The target is the PAS/PAC sensor-containing diguanylate cyclase/phosphodiesterase from *Nitritalea halalkaliphila*.

Target sequence: MLGQLFFRVNSEEELAKSRVLLENLFRNSGSLVYIKDLQGRYQEVNPKWTATTGLSPQDVYQKTDAELFPEEIAAQFMYYDTRVRTHAETLEVEEILEQENSKDTRYFISIKFPLYDGVQTMIGTGASPQKSPTENG

Starting antibody Fv, with each chain numbered sequentially: VH: EVQLVESGGGLVQPGGSLRLSCAASGYTFTDNIINWVRQAPGKGLEWVGWISPKTGRATYAADFKRRFTFSLDTSKSTAYLQMNSLRAEDTAVYYCAKDPSPSPSEEDNRFVWGQGTLVTVSS VL: DIQLTQSPSSLSASVGDRVTITCSASQDVYGVLNWYQQKPGKAPKVLIYFNSKLQSGVPSRFSGSGSGTDFTLTISSLQPEDFATYYCQQLKDPPLTFGQGTKVEIK

This is the structural model for those sequences.
């Protein structure tokens, strides 16, 4: 009885430390990061993603690409998300993202990948878009 | 030039088996999804499924899951369709097709179809 | 499964005519839809991908439009080589279903 209680308290402390470390990595990443569920709804975005797109986590939570981006851009994102989900495939894709107030077309090289829970059941997709150099550079 | 060439079609009896090949060239085989699509004589196009050469994972349309199996030989840049327990309604031209490469290169970013191979299932 | 219904099933037209073909989906496909041309005895060829993008080498008289569940292929001035069967396909979710086809015949 006492040993089980002690073990449980230590496990909760280790879990809390792990959560803090992972959140620090997510929040302080120099790359854009986002997570979607199996229906393509945004679950998490990091601060770099928010700063780049101008969309807050509150604005995007549970929304699809079609609700957030022009149809032409959203269709491309959704097509490649379907490939990732159906084939458990990591993809490196060139994506164009334009903001309403941006004067320049911005190119991203996005690494898209499936996400799993602790028992290897797919729960969604993650991505790490990175700005690519301009072609004129 | 990107090319997909199907082979292995022919006449087979009901209940029989046949393996089709799709030989790919002119692009990076492992970066591109391969679809199988069939067309019965005088009928429309029917999606059979797709397979990732990178992961080997396949998705099948429901009517084919139990009788059809996709496989790959990446060293030969070739996809295979194994058809078992064939029925008369499986008579069709079978096409393989690639989806666009996710690569930044526009040369690989095309939907391309082979010319098809005819399978006839008849007593 | 996402059902696609093309309309009309067939049509007759003259060279120079404007031709429209519709594809109606049983649910939203978010523009993840291709259009194909197929001539007798030949493999299908992609004309339009992702609703509105023209495949390289396809004449500009072909265009795609629409949103939600309703999509249209337009041939602005029909040419002799355009007499063929046209198919739509959704690529939003497997199975990646096709419409039943629209045959365009010379009048």
């Amino acid at each position: 009885m006492l040993g089980q209680l002690f073990f449980r308290v230590n496990s909760e402390e280790e879990l809390a430390k792990s959560r803090v470390l992972l959140e620090n990595l997510f929040r302080n990443s120099g790359s854009l990061v986002y997570i979607k569920d199996l229906q393509g709804r945004y679950q998490e975005v990091n601060p770099k993603w928010t700063a780049t797109t101008g969309l807050s986590p509150q604005d995007v939570y549970q929304k699809t690409d079609a609700e957030l981006f022009p149809e032409e851009i959203a269709a491309q994102f959704m097509y490649y998300d379907t490939r990732v989900r159906t084939h458990a495939e990591t993809l490196e894709v060139e994506e164009i993202l334009e903001q309403e107030n941006s004067k320049d077309t911005r190119y991203f090289i996005s690494i898209k990948f499936p996400l799993y829970d602790g028992v290897q059941t797919m729960i969604g997709t993650g991505a790490s878009p990175q700005k690519s150099p301009t072609e004129n550079g | 030039e990107v090319q997909l060439v199907e082979s292995g079609g022919g006449l087979v009896q009901p209940g029989g088996s046949l393996r089709l090949s799709c030989a790919a060239s002119g692009y990076t085989f492992t970066d591109n999804i391969i679809n199988w699509v069939r067309q019965a004589p005088g009928k429309g196009l029917e999606w059979v499924g797709w397979i990732s050469p990178k992961t080997g994972r396949a998705t099948y349309a429901a009517d084919f899951k139990r009788r059809f199996t996709f496989s790959l030989d990446t060293s030969k840049s070739t996809a295979y369709l194994q058809m078992n327990s064939l029925r008369a309604e499986d008579t069709a031209v079978y096409y393989c097709a690639k989806d666009p490469s996710p690569s930044p290169s526009e040369e690989d970013n095309r939907f391309v179809w082979g010319q098809g191979t005819l399978v006839t299932v008849s007593s | 499964d996402i059902q696609l219904t093309q309309s009309p099933s067939s049509l007759s037209a003259s060279v120079g005519d404007r031709v429209t073909i519709t594809c109606s989906a049983s649910q939203d496909v978010y523009g993840v839809l291709n259009w194909y041309q197929q001539k007798p005895g030949k493999a299908p060829k992609v004309l339009i991908y992702f609703n509105s993008k023209l495949q390289s080498g396809v004449p500009s008289r072909f265009s795609g439009s629409g949103s939600g569940t309703d999509f249209t292929l337009t041939i602005s001035s029909l040419q002799p080589e355009d007499f063929a069967t046209y198919y739509c396909q959704q690529l939003k979710d497997p199975p990646l279903t096709f419409g039943q086809g629209t045959k365009v015949e010379i009048k």

All structures and effects on binding described here are computed predictions, not measurements.

## Design 1

With heavy-chain P100G, predicted affinity goes up relative to the starting Fv. The backbone hydrogen bond from this CDR-H3 position moves from target R83 to Y80. Target R83 gains a salt bridge with heavy-chain D99 and a hydrogen bond to the heavy-chain D31 backbone, suggesting that the benefit comes from how the surrounding loops settle. This design becomes the running best.

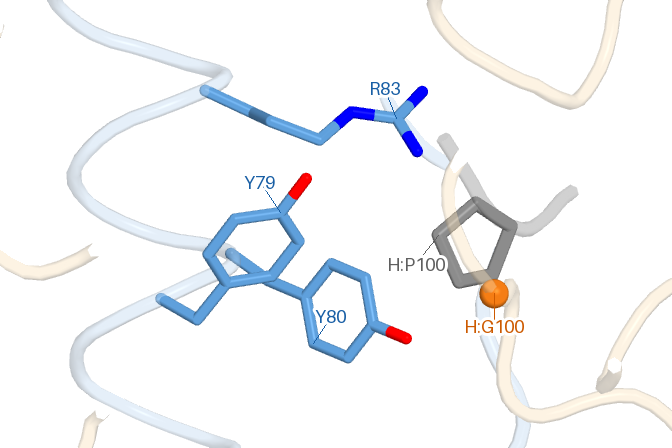
Heavy-chain P100G with target Y79, Y80 and R83, showing the old side chain in gray, the new in orange and target residues in blue. These views use one predicted model apiece and draw its polar contacts as dashes; only those that persist from model to model count as bonds in the text.

## Design 2

Following light-chain V32R, predicted binding is greatly reduced. The CDR-L1 valine rests against target A75 and Y79, whereas the mutant cannot be placed reliably on the target. A long, charged side chain probably fits this nonpolar patch poorly.

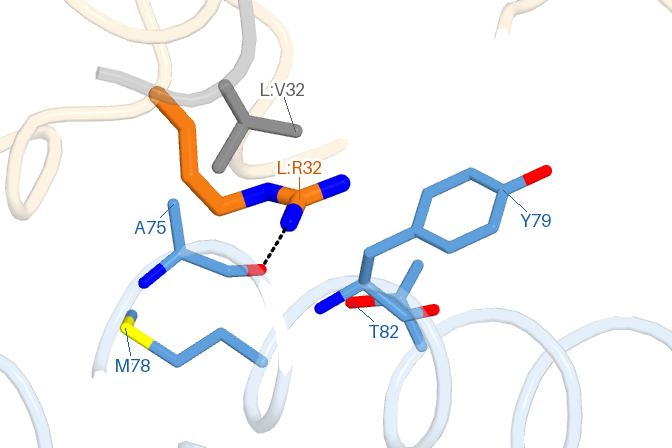
Light-chain V32R with target A75, M78, Y79 and T82.

## Design 3

Heavy-chain P104K/light-chain N51R leaves predicted affinity essentially unchanged. In CDR-L2, arginine replaces a marginal contact with salt bridges to target E71 and E72. In CDR-H3, lysine loses the proline's packing against target E94, and the salt bridge from light-chain D93 to target R85 also disappears. Gains and losses may cancel, and neither mutation is kept.

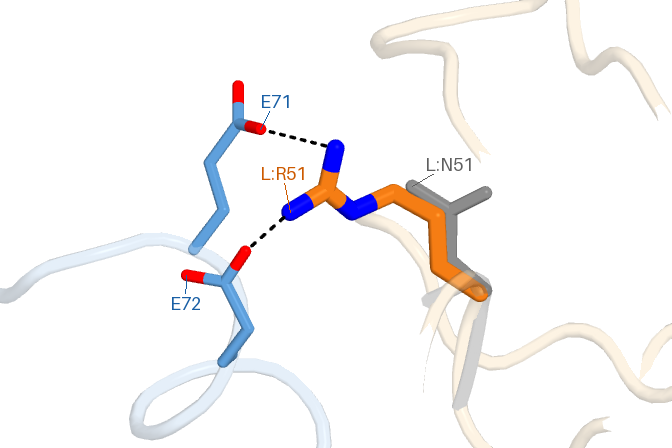
Light-chain N51R with target E71 and E72.

## Design 4

For light-chain F50I, predicted affinity is down. The CDR-L2 phenylalanine lies against target Q76 and Y79. Isoleucine keeps Y79 but exchanges Q76 for A75, and light-chain K53 loses its hydrogen bond to target Q76. A branched aliphatic group seems to cover this helix less well than a flat ring.

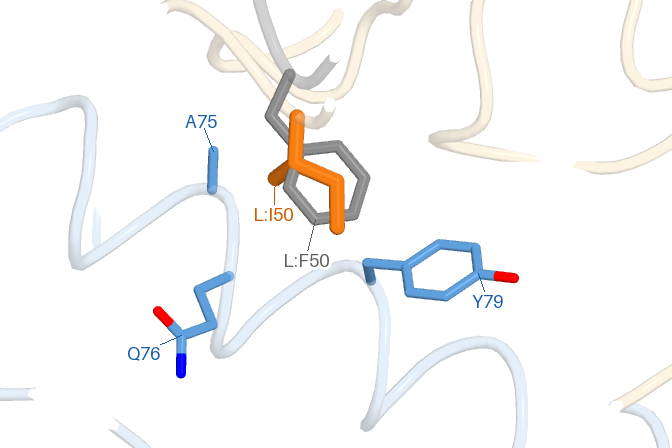
Light-chain F50I with target A75, Q76 and Y79.

## Design 5

Following light-chain F50Q, modelled binding is much weaker. The ring's contacts with target Q76 and Y79 give way to an uncertain binding arrangement. Flexible, polar glutamine is probably a poor substitute for a broad hydrophobic surface.

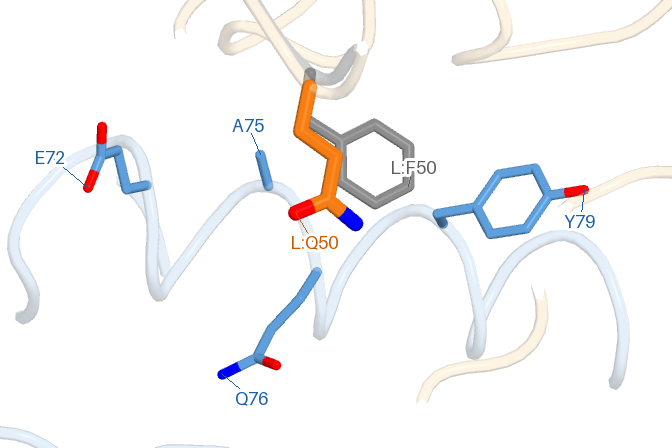
Light-chain F50Q with target E72, A75, Q76 and Y79.

## Design 6

Heavy-chain I33V/S103T raises predicted affinity. In CDR-H1, valine preserves the isoleucine's contacts with target R83 and H87, while the CDR-H3 position shifts from grazing target E94 to grazing E92. Elsewhere, heavy-chain D99 gains packing against target R83, light-chain F50 reaches target Y80, and heavy-chain K54 hydrogen-bonds to the target T90 backbone, although light-chain D93 loses its salt bridge. Neither mutation can be credited alone, and both enter the running best.

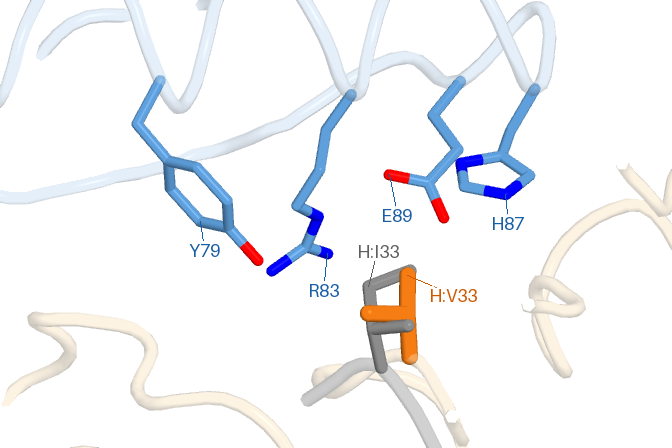
Heavy-chain I33V with target Y79, R83, H87 and E89.

## Design 7

With heavy-chain D99G/G100P, predicted affinity falls sharply. In the running best, the aspartate hydrogen-bonds to target Y79 and pairs with R83, and the glycine backbone bonds to target Y80. The mutant has no well-defined bound position. Removal of the carboxylate is a plausible cause, but this pair does not separate it from the altered CDR-H3 backbone.

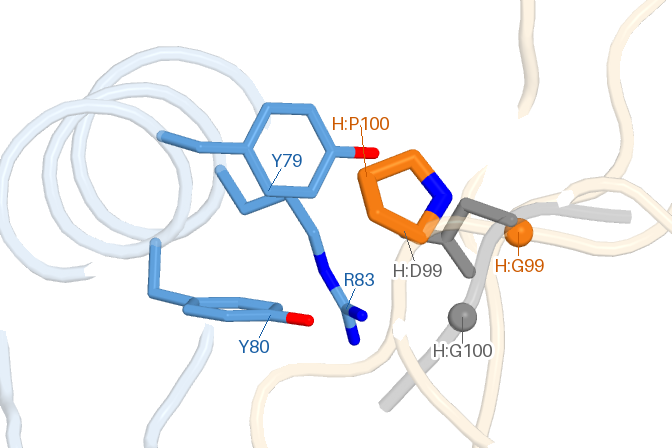
Heavy-chain D99G/G100P laid onto the earlier design's pose, with target Y79, Y80 and R83.

## Design 8

Following heavy-chain D99M, predicted binding is strongly reduced. Methionine offers only a backbone hydrogen bond to target Y79, losing the salt bridge to R83 and the packing against both. New contacts along CDR-H3 do not compensate, which suggests that a short acidic side chain particularly suits this tyrosine and arginine pair.

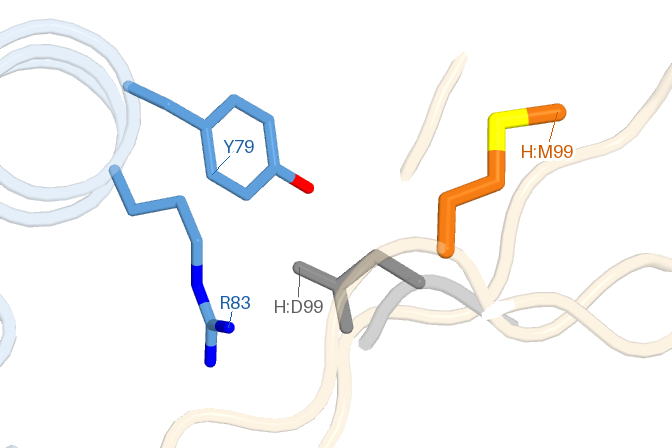
Heavy-chain D99M with target Y79 and R83.

## Design 9

Heavy-chain T59D increases predicted affinity. The CDR-H2 threonine only brushes target T86, whereas aspartate packs against it. The heavy-chain R57 backbone gains a hydrogen bond to target H87 and light-chain P94 meets target T82, while heavy-chain V33 loses target H87. No new salt bridge appears, so closer seating on the helix may explain the gain. The mutation joins the running best.

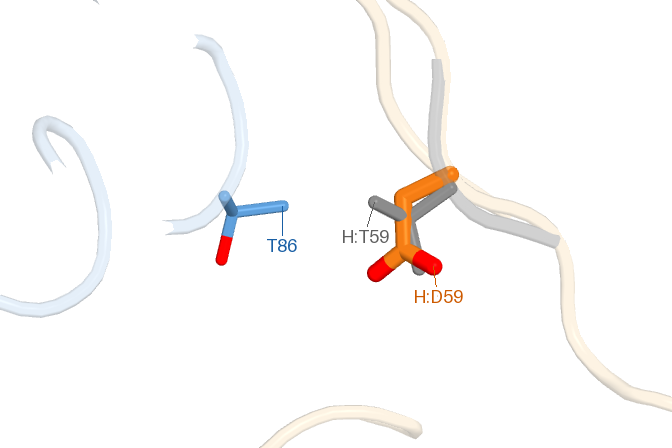
Heavy-chain T59D with target T86.

## Design 10

For heavy-chain R57S, predicted affinity is flat. Serine gives up the arginine's contact with target A88 but keeps the packing and backbone hydrogen bond to H87, adding a side-chain bond to it. A long, basic residue appears dispensable at this CDR-H2 position. The mutation is not kept.

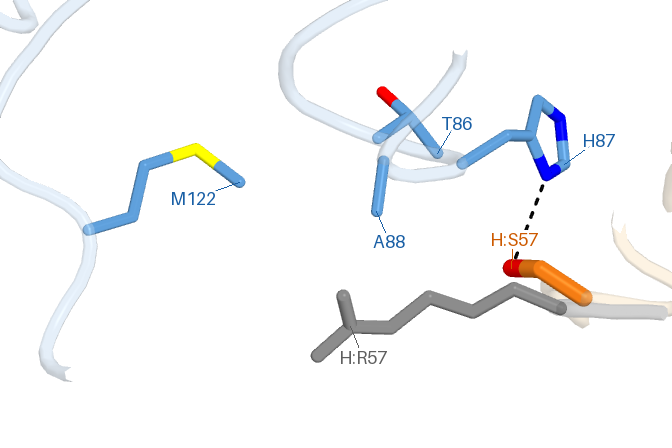
Heavy-chain R57S with target T86, H87, A88 and M122.

## Design 11

Following the heavy-chain reversion V33I, predicted binding is essentially unaltered. Both residues contact target R83, and isoleucine also reaches H87. Either branched hydrophobic residue seems adequate in this background, and the running best retains valine.

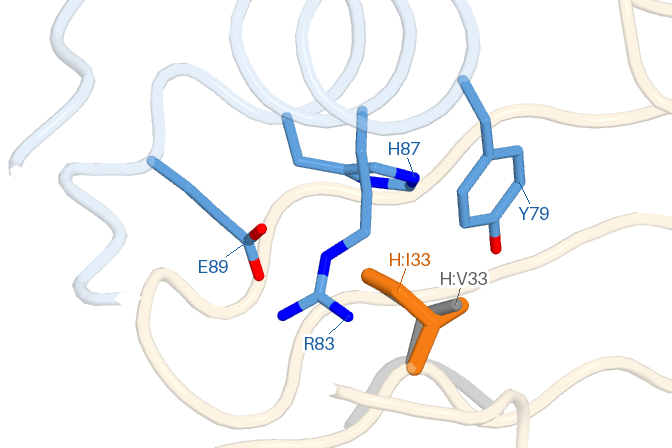
Heavy-chain V33I with target Y79, R83, H87 and E89.

## Design 12

Heavy-chain N109F/light-chain G31P keeps predicted affinity about the same. The CDR-H3 position makes no stable target contact with either residue. In CDR-L1, glycine only skims target A75, while proline lies against E71, A74, A75 and M78. However, light-chain Y30 and V32 lose target M78 and A75, respectively, so packing may simply be redistributed. Neither mutation is carried forward.

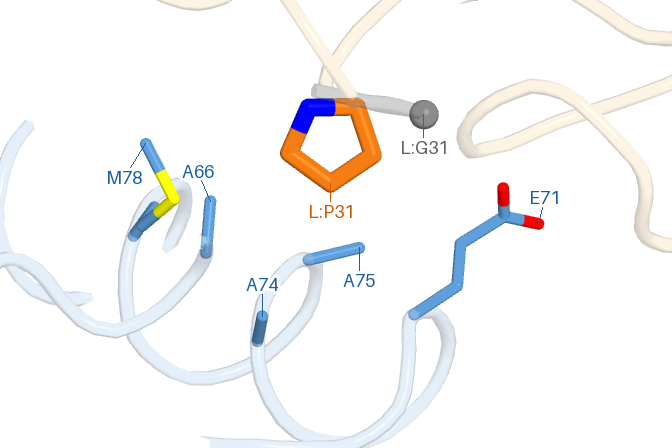
Light-chain G31P with target A66, E71, A74, A75 and M78.

## Design 13

With light-chain L91D, predicted affinity drops steeply. This CDR-L3 position contacts target Y79 before and after, but heavy-chain W50 loses its packing against target Y79 and T82. Replacing leucine probably buries a charge beside the aromatic ring and disturbs the neighbouring contacts.

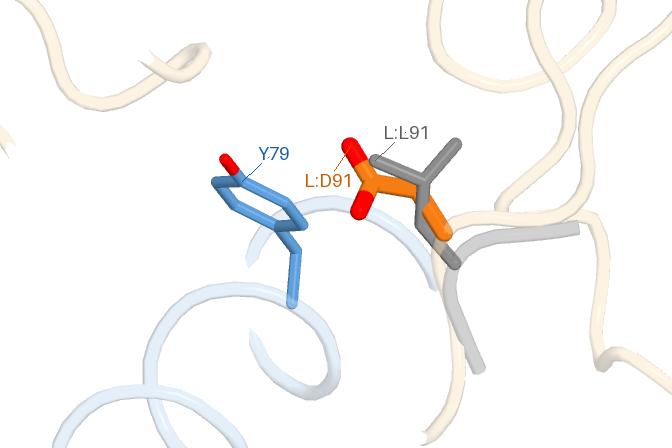
Light-chain L91D with target Y79.

## Design 14

Following light-chain F50S/S52A, computed binding is far weaker. Packing of the phenylalanine against target Q76, Y79 and Y80 shrinks to a glancing contact with A75, while light-chain position 52 remains at the fringe of target E72. Loss of the ring is the likelier cause, given designs 4 and 5, although neither mutation is tested alone.

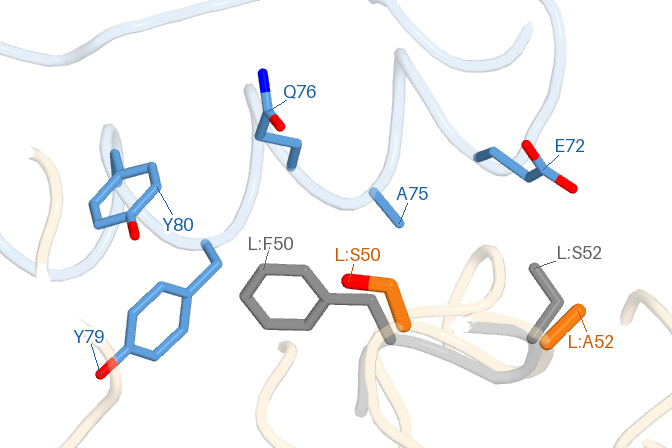
Light-chain F50S/S52A with target E72, A75, Q76, Y79 and Y80.

## Design 15

Heavy-chain G100Y lowers predicted affinity. The backbone hydrogen bond to target Y80 is lost, and tyrosine makes only slight contact with target Y80 and R83. Its bulk may keep the CDR-H3 backbone from approaching the helix.

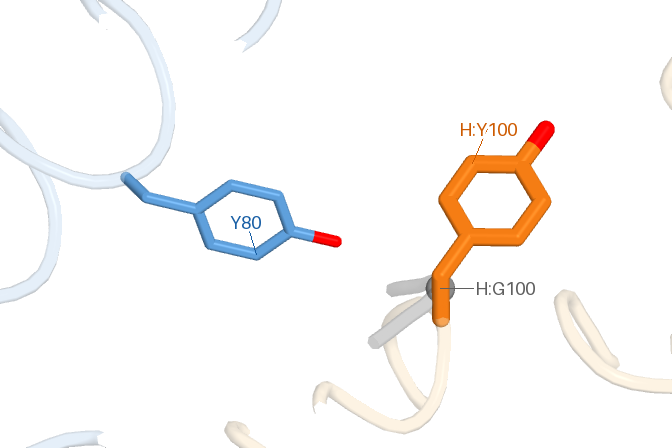
Heavy-chain G100Y with target Y80.

## Design 16

For light-chain S52F, predicted affinity stays level. Phenylalanine packs against target E72, which serine scarcely reaches, and the light-chain G68 backbone gains a hydrogen bond to target E71. Extra contact at this acidic patch apparently adds little, and the mutation is not kept.

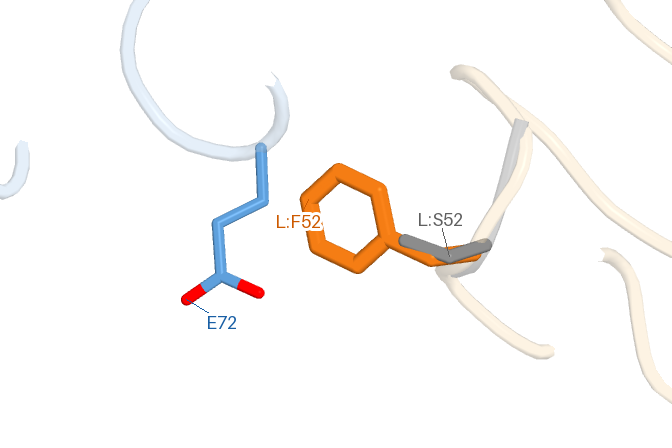
Light-chain S52F with target E72.

## Design 17

Following the heavy-chain reversion G100P, predicted binding is about the same. Proline preserves the glycine's backbone hydrogen bond to target Y80, a bond it lacks in the starting Fv. Backbone placement may therefore matter more than glycine itself, and the result points to heavy-chain D99G as the likelier liability in design 7. The running best retains glycine.

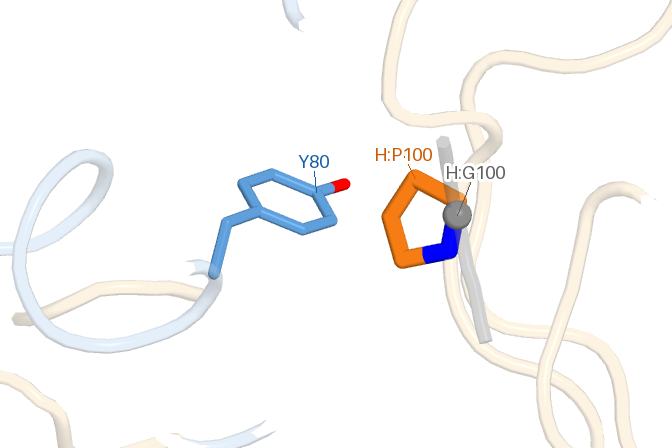
Heavy-chain G100P with target Y80.

## Overall best design and target preferences

Design 9 is the overall best. It carries heavy-chain I33V/T59D/P100G/S103T with an unchanged light chain. Its interface is modelled with confidence, and its predicted binding is far better than that of the starting Fv.

Final sequence: VH: EVQLVESGGGLVQPGGSLRLSCAASGYTFTDNVINWVRQAPGKGLEWVGWISPKTGRADYAADFKRRFTFSLDTSKSTAYLQMNSLRAEDTAVYYCAKDGSPTPSEEDNRFVWGQGTLVTVSS VL: DIQLTQSPSSLSASVGDRVTITCSASQDVYGVLNWYQQKPGKAPKVLIYFNSKLQSGVPSRFSGSGSGTDFTLTISSLQPEDFATYYCQQLKDPPLTFGQGTKVEIK

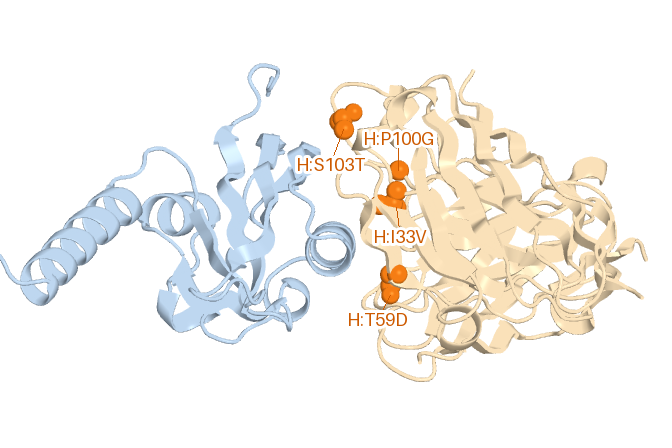
The whole final complex, with the target in pale blue, the binder in pale orange and side chains that differ from the start as orange spheres.

The predictions favor a binder centred on the target's helical face from A75 to H87, especially Y79 and R83. Target Y79 is best surrounded by an aromatic ring at light-chain position 50 and aliphatic residues at light-chain positions 32 and 91, with heavy-chain D99 hydrogen-bonding to it and pairing with target R83. Heavy-chain position 100 should allow a backbone hydrogen bond to target Y80, as both glycine and proline do in the final background, and heavy-chain position 33 accepts valine or isoleucine. Further along the helix, aspartate is favored over threonine at heavy-chain position 59. Heavy-chain W50 spans target Y79 to H87, although no mutation tests its contribution.

The predictions disfavor charge in place of light-chain V32 or L91, loss of the light-chain F50 ring or the heavy-chain D99 carboxylate, and a bulky residue at heavy-chain position 100. Designs that add contacts around target E71 and E72 show no net predicted gain, so the priority is to preserve the hydrophobic packing and the acidic partner around target Y79 and R83.